Side-chain substitutions in a minibinder against a Nitrososphaera DUF1428 protein

The starting design was a helical minibinder of 83 residues, modelled with its second, third and fourth helices against a DUF1428 domain-containing protein from Nitrososphaera. All structures and outcomes described here were computed, not measured.

Target sequence: MNNNNKTESAAQKTTATTSSSSHLEAFLYRVPKKNHDAVAQNLKQFVPWFEKQGVRIEYYQLGNYKIMEGIDGIAKTLSAGEDEDIWMELQYFRDYKHCEDAYAKMMQDKSIEQLGKEFFGLITQGTSLVNGRFNRLRV

Starting design: SVPEARRRLVAELLALAQRLQREGKLTALDVSMLAFFVNNYVGAGGPDEEADEAGFSEEEKLARLRRKAELVETAILRAAASN

Modelled complex:
């Protein structure tokens, strides 16, 4: 749960106040149900690479929960078909510079290049991948 | 200006990838992956990125932008050479 990640950071609150994650890259994408296991296996291979860069990465699948009447769910907003699921990927960086450095290294790593090509081949093609770039609010 | 230069570089990099795809040197999957970097590494310039560069002259910001574009161009050309 996302609160557990913040609880872990709070256990190091002195460090967290001065060096906690301040930049988040969020991705939402449609995954054909038939490709569920293949995408999961592909993503498992990304995890150690991101951790080596000091990037915490988390993956979620949109749950099959009833949405309150009068409110649209994410699946409708992203035009997911009946044969698709919505997955969310969260990449946590110290700051935007850390994100830039990690992406620069990703572009230069042949093993990640192959994993990336496989990933894009397994998710729904076209405009199915949506990105949000967030700065931490100090609230 | 930096925003105009960024838009131009993004367009040029996407055009390069698409041309190489038409020439059979890049697959559609290559282009999908490379377009992610073009848009999110070179094209992602907003108020927050500019604030992180506070104190840089416009020329220094342009130089940094050009270096980012060169990295992506190198990745595009390397991918094409691998096919």
């Amino acid at each position: 749960m996302n609160n557990n990640n913040k609880t872990e950071s709070a256990a190091q609150k002195t460090t967290a106040t001065t060096s906690s994650s301040s930049h988040l890259e969020a991705f939402l994408y449609r995954v054909p149900k038939k490709n569920h296991d293949a995408v999961a296996q592909n993503l498992k291979q990304f995890v150690p690479w991101f951790e080596k860069q000091g990037v915490r990465i988390e993956y979620y699948q949109l749950g099959n929960y009833k949405i309150m009447e009068g409110i649209d769910g994410i699946a409708k907003t992203l035009s997911a078909g009946e044969d698709e699921d919505i997955w969310m990927e969260l990449q946590y960086f110290r700051d935007y510079k850390h994100c830039e450095d990690a992406y620069a290294k990703m572009m230069q790593d042949k093993s990640i290049e192959q994993l990336g090509k496989e990933f894009f081949g397994l998710i729904t093609q076209g405009t199915s991948l949506v990105n949000g770039r967030f700065n931490r609010l100090r609230v | 200006s930096v925003p105009e230069a960024r838009r131009r570089l993004v367009a040029e990099l996407l055009a390069l990838a698409q041309r190489l795809q038409r020439e059979g040197k890049l697959t559609a999957l290559d282009v999908s992956m490379l377009a992610f970097f073009v848009n999110n590494y070179v094209g992602a310039g907003g108020p927050d990125e500019e604030a992180d560069e506070a104190g840089f002259s416009e020329e220094e910001k342009l130089a940094r932008l050009r270096r980012k574009a060169e990295l992506v161009e190198t990745a595009i050309l390397r991918a094409a050479a691998s096919n």

On the binder's second helix, Leu29, Met33 and Phe36 gathered around target Phe120, and Asp30 paired with target Lys117. Binder Phe37 and Tyr41, together with Leu71 and Val72 of the fourth helix, surrounded target Met107. The third helix lay beside target Tyr96, while binder Arg64 and Lys68 formed salt bridges with target Glu100. Each candidate was compared with its parent, the best design at that point.

The first candidate combined D30E with L71I and came out far behind in the prediction. Glutamate preserved the salt bridge to target Lys117, but isoleucine reached only target Ala104, giving up Met107 and Gln108. Poorer packing by the β-branched side chain was a plausible cause, although neither substitution was tested alone.

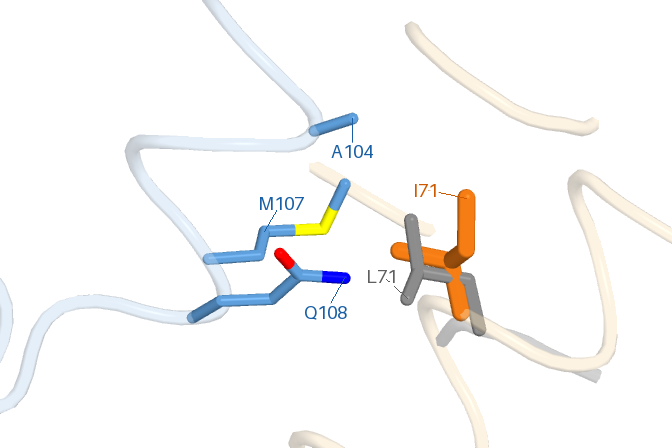
L71I beside target Ala104, Met107 and Gln108, with the old side chain gray, the new one orange and target residues blue. In every panel, a dashed line is a polar contact in that particular model; the text follows the consensus of the predictions, so the two can differ.

L29V, in the second helix, was predicted to improve binding. Valine stayed against target Phe120 and Gly121 and also met Lys117. Elsewhere, binder Arg78 gained a salt bridge to target Glu113, and binder Asn83 a hydrogen bond to target Lys117, suggesting that the smaller residue let the helices settle differently. This candidate became the parent.

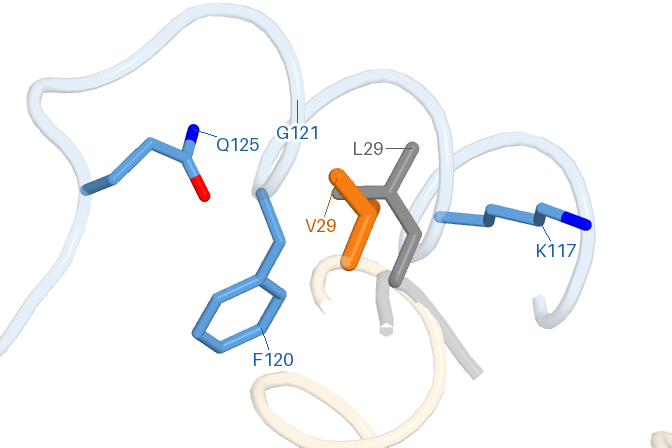
L29V with target Lys117, Phe120, Gly121 and Gln125.

Y41W with N83W was inferior by the score. Trp41 remained against target Tyr103, Ala104 and Met107 but lost Glu100, while the terminal Trp83 surrendered the hydrogen bond to target Lys117 and found no stable partner. Either the larger ring or the missing bond could have been responsible.

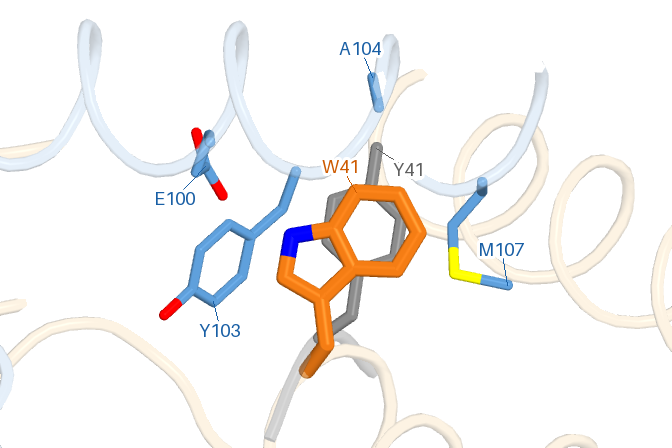
Y41W among target Glu100, Tyr103, Ala104 and Met107.

The third-helix pair E49L and D52L came out ahead in the prediction. Leu49 kept the contact with target Tyr96 while removing a negative charge near target Glu100. Leu52 rested against target Tyr96 and Lys97, which the aspartate had only grazed. Reduced repulsion and better nonpolar packing may both have helped, and both leucines were carried forward.

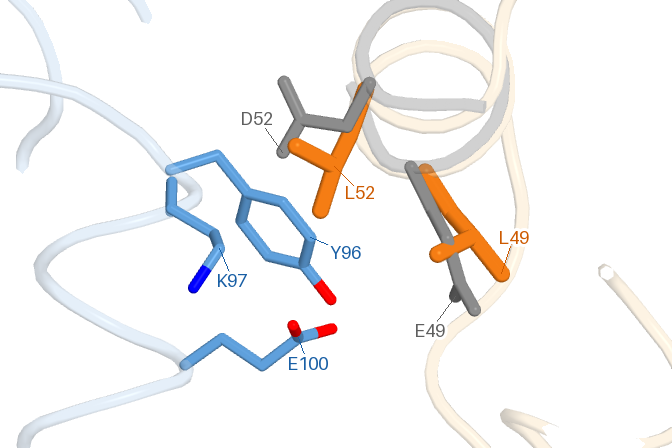
E49L and D52L opposite target Tyr96, Lys97 and Glu100.

Combining L49M with K68R was predicted to impair binding. Methionine still touched target Tyr96. Arginine retained the salt bridge to target Glu100 but not the lysine's close packing, and binder Arg64 lost its own bridge to that glutamate. The broader guanidinium group may have disturbed the shared charged site.

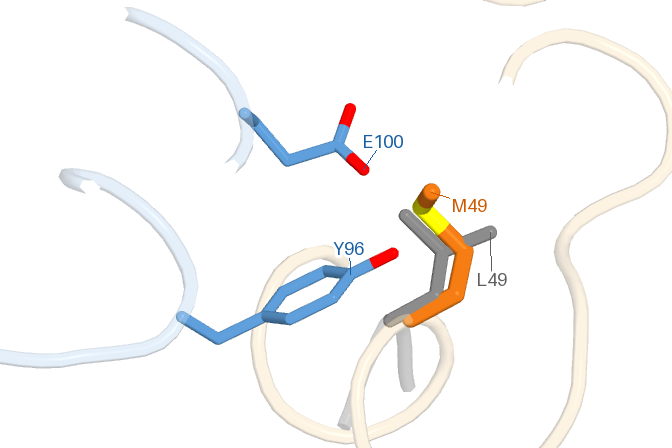
L49M near target Tyr96 and Glu100.

M33F left the prediction essentially unchanged, and the parent was kept. Phenylalanine covered the same target residues as methionine, namely Glu113, Gly116, Lys117 and Phe120. The lack of a side chain on that glycine probably left room for either shape.

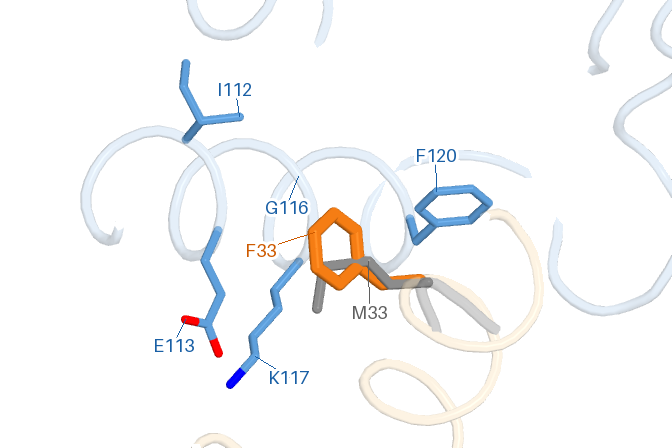
M33F against target Glu113, Gly116, Lys117 and Phe120.

A candidate bearing F36M and A44E scored about level with the parent and was not adopted. Met36 held target Phe27 and Phe120 but lost Tyr103, while Glu44, in a binder loop, made a backbone hydrogen bond with target Arg133. Both substitutions may have been tolerated, or their effects may have cancelled.

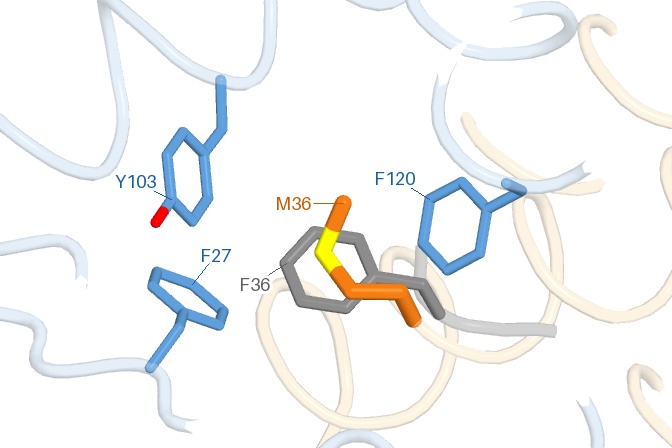
F36M with target Phe27, Tyr103 and Phe120.

With F36Y and L52K, the design was far inferior by the score. Tyr36 kept the same target partners as Met36 had, and Lys52 still lay against target Tyr96 and Lys97, so the contacts alone did not explain the drop. A hydroxyl in an aromatic patch, or a positive charge beside the target lysine, could have been costly.

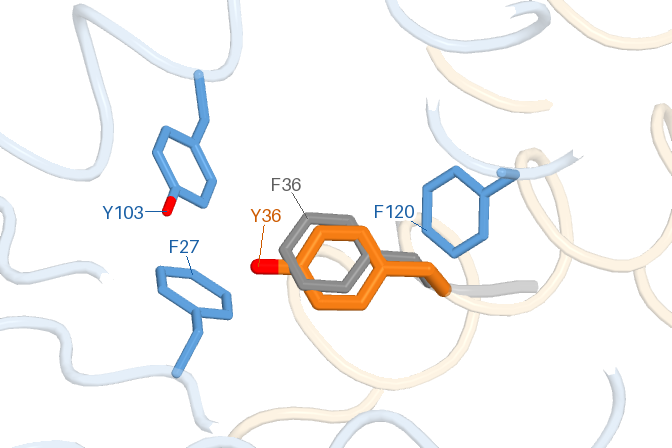
F36Y with target Phe27, Tyr103 and Phe120.

M33H together with R64G made little difference to the score, leaving the parent in place. Histidine preserved the methionine's contacts, whereas glycine abolished the arginine's salt bridge to target Glu100. That bridge appeared dispensable here, perhaps because binder Lys68 still supplied a countercharge.

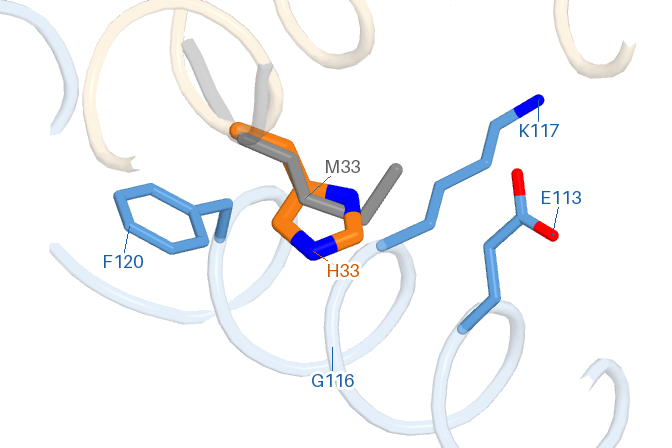
M33H beside target Glu113, Gly116, Lys117 and Phe120.

The pairing of F36W and L52N fell behind the parent in the prediction. Tryptophan touched target Phe27 and Tyr103 but no longer Phe120, and asparagine kept target Tyr96 but lost Lys97. Packing thus thinned at both sites, and either loss could have mattered.

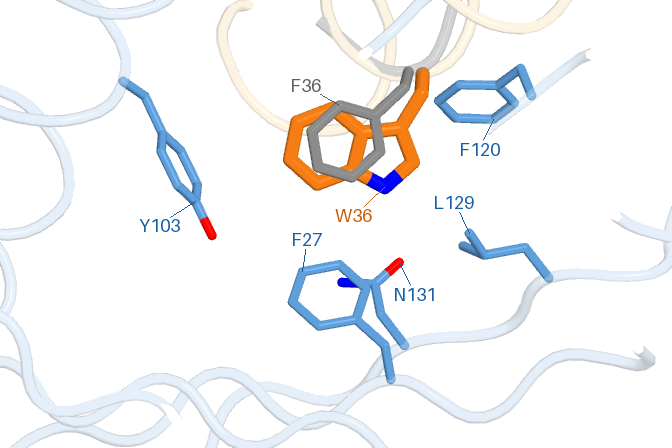
F36W among target Phe27, Tyr103, Phe120, Leu129 and Asn131.

D48S with R78K roughly matched the parent's score and was not carried forward. Serine reproduced the aspartate's contact with target Tyr96 and its hydrogen bond to Asn135, suggesting that a charge was unnecessary there. Lys78 lost the arginine's links to target Glu113 and the Met107 backbone, with no evident net cost.

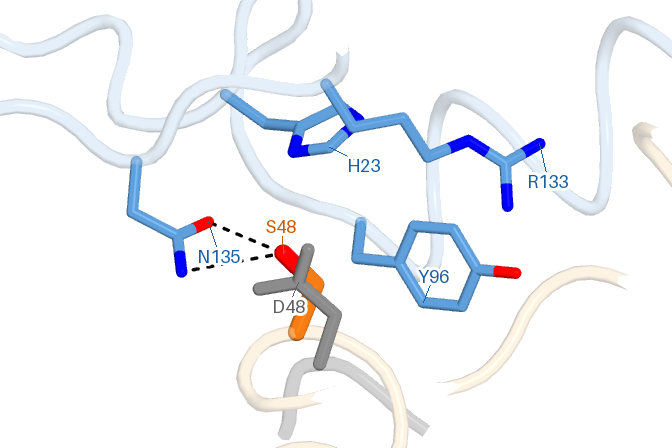
D48S near target His23, Tyr96, Arg133 and Asn135.

The single substitution D30Y was predicted to impair binding. Tyrosine lay against target Glu113 and Lys117 and hydrogen-bonded to the glutamate, but the salt bridge to the lysine disappeared. The new contacts apparently did not make up for the lost charge pair.

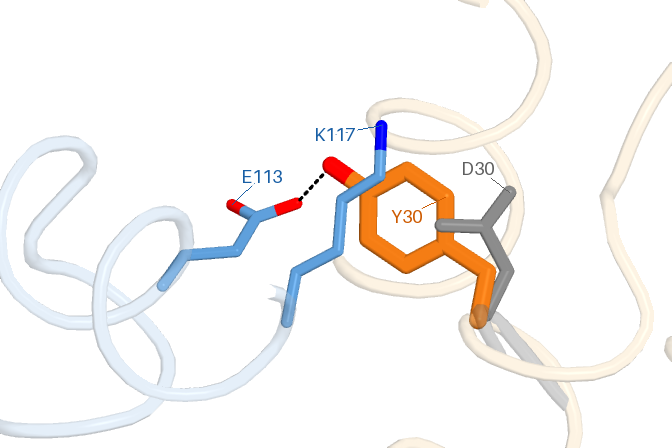
D30Y beside target Glu113 and Lys117.

F37I and D48M together proved inferior by the score. Ile37 retained target Met107 but no longer reached Met106. Met48 spread across target His23, Tyr96, Arg133, Phe134 and Asn135, at the expense of the hydrogen bond to Asn135. Wider contact seemingly could not offset the loss of the ring, the bond or both.

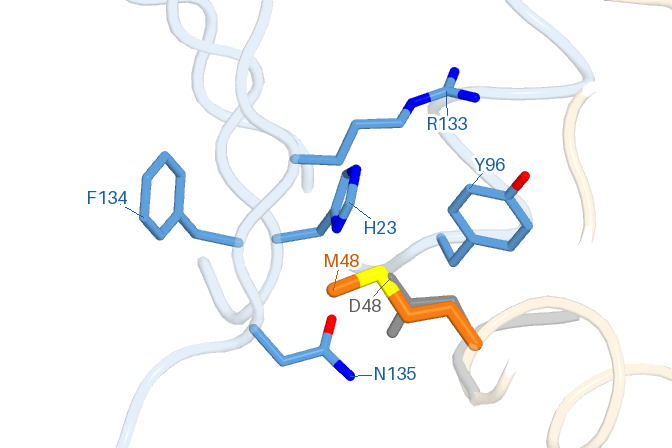
D48M with target His23, Tyr96, Arg133, Phe134 and Asn135.

In the fourth helix, L71S with A75K came out behind in the prediction. Serine only brushed target Met107, where leucine had covered Ala104, Met107 and Gln108. Lys75 engaged target Glu113 and Met107, but binder Arg78 lost its bonds to those same residues. The likely net effect was a loss of hydrophobic packing with little polar gain.

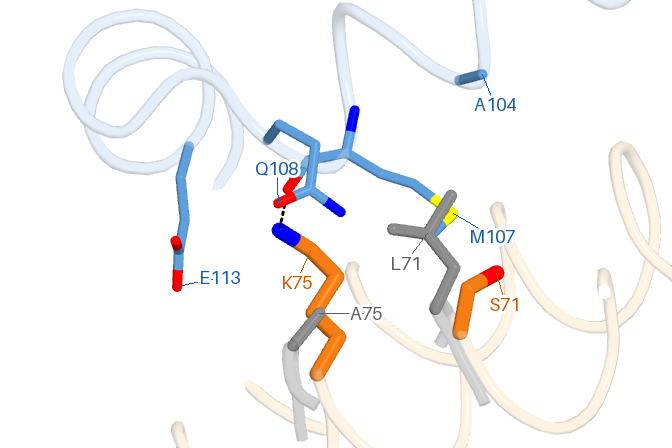
L71S and A75K opposite target Ala104, Met107, Gln108 and Glu113.

M33F recurred alongside A51E, with no appreciable change in predicted binding. Phenylalanine again kept the methionine's partners, and binder position 51 made no sustained target contact as either alanine or glutamate. The parent was retained.

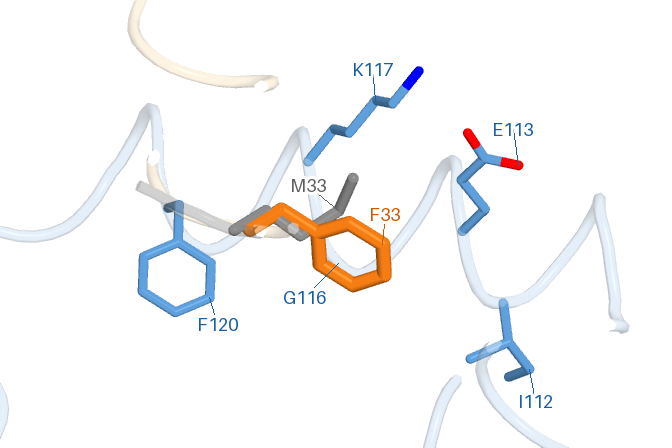
M33F with target Ile112, Glu113, Gly116, Lys117 and Phe120.

A75F combined with A79V was superior by the score. Phe75 reached target Met107, which alanine had not, and Val79 settled against target Glu113, previously only skimmed. Binder Arg78 also gained contact with target Lys110, although binder Val29 lost target Lys117. The larger nonpolar side chains probably extended the packing of the fourth helix, and both were kept.

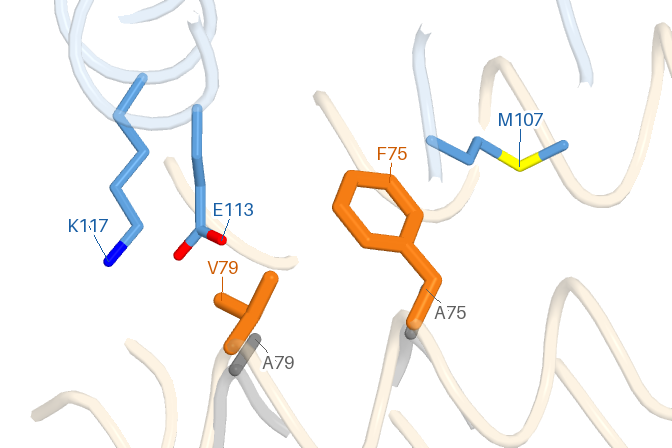
A75F and A79V near target Met107, Glu113 and Lys117.

That candidate was the best overall. Carrying L29V, E49L, D52L, A75F and A79V, it came out far ahead of the starting design in the prediction, with a confidently modelled interface.

Final design: SVPEARRRLVAELLALAQRLQREGKLTAVDVSMLAFFVNNYVGAGGPDLEALEAGFSEEEKLARLRRKAELVETFILRVAASN

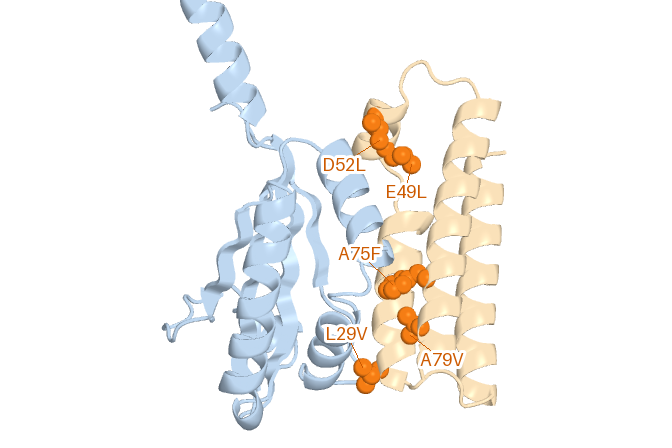
The final complex, with the target pale blue, the binder pale orange and side chains that differ from the start as orange spheres.

Taken together, the predictions favored nonpolar cover for target Phe120 and Met107. Binder Val29, Met33 and Phe36 served the former, with position 33 also accepting a ring, and binder Phe37, Tyr41, Leu71, Val72 and Phe75 served the latter, with Val79 nearby. They also favored leucines at binder positions 49 and 52 against target Tyr96. The preferred polar partners were binder Asp30 for target Lys117, binder Lys68 for target Glu100, and a small hydrogen-bonding residue at binder position 48 for target Asn135.

The clearest thing to avoid in the binder was trading the Asp30 salt bridge for an aromatic contact. Less certainly, because the substitutions came in pairs, the predictions disfavored isoleucine or serine at position 71, isoleucine at 37, tyrosine or tryptophan at 36, tryptophan at 41, and polar or charged side chains at 52.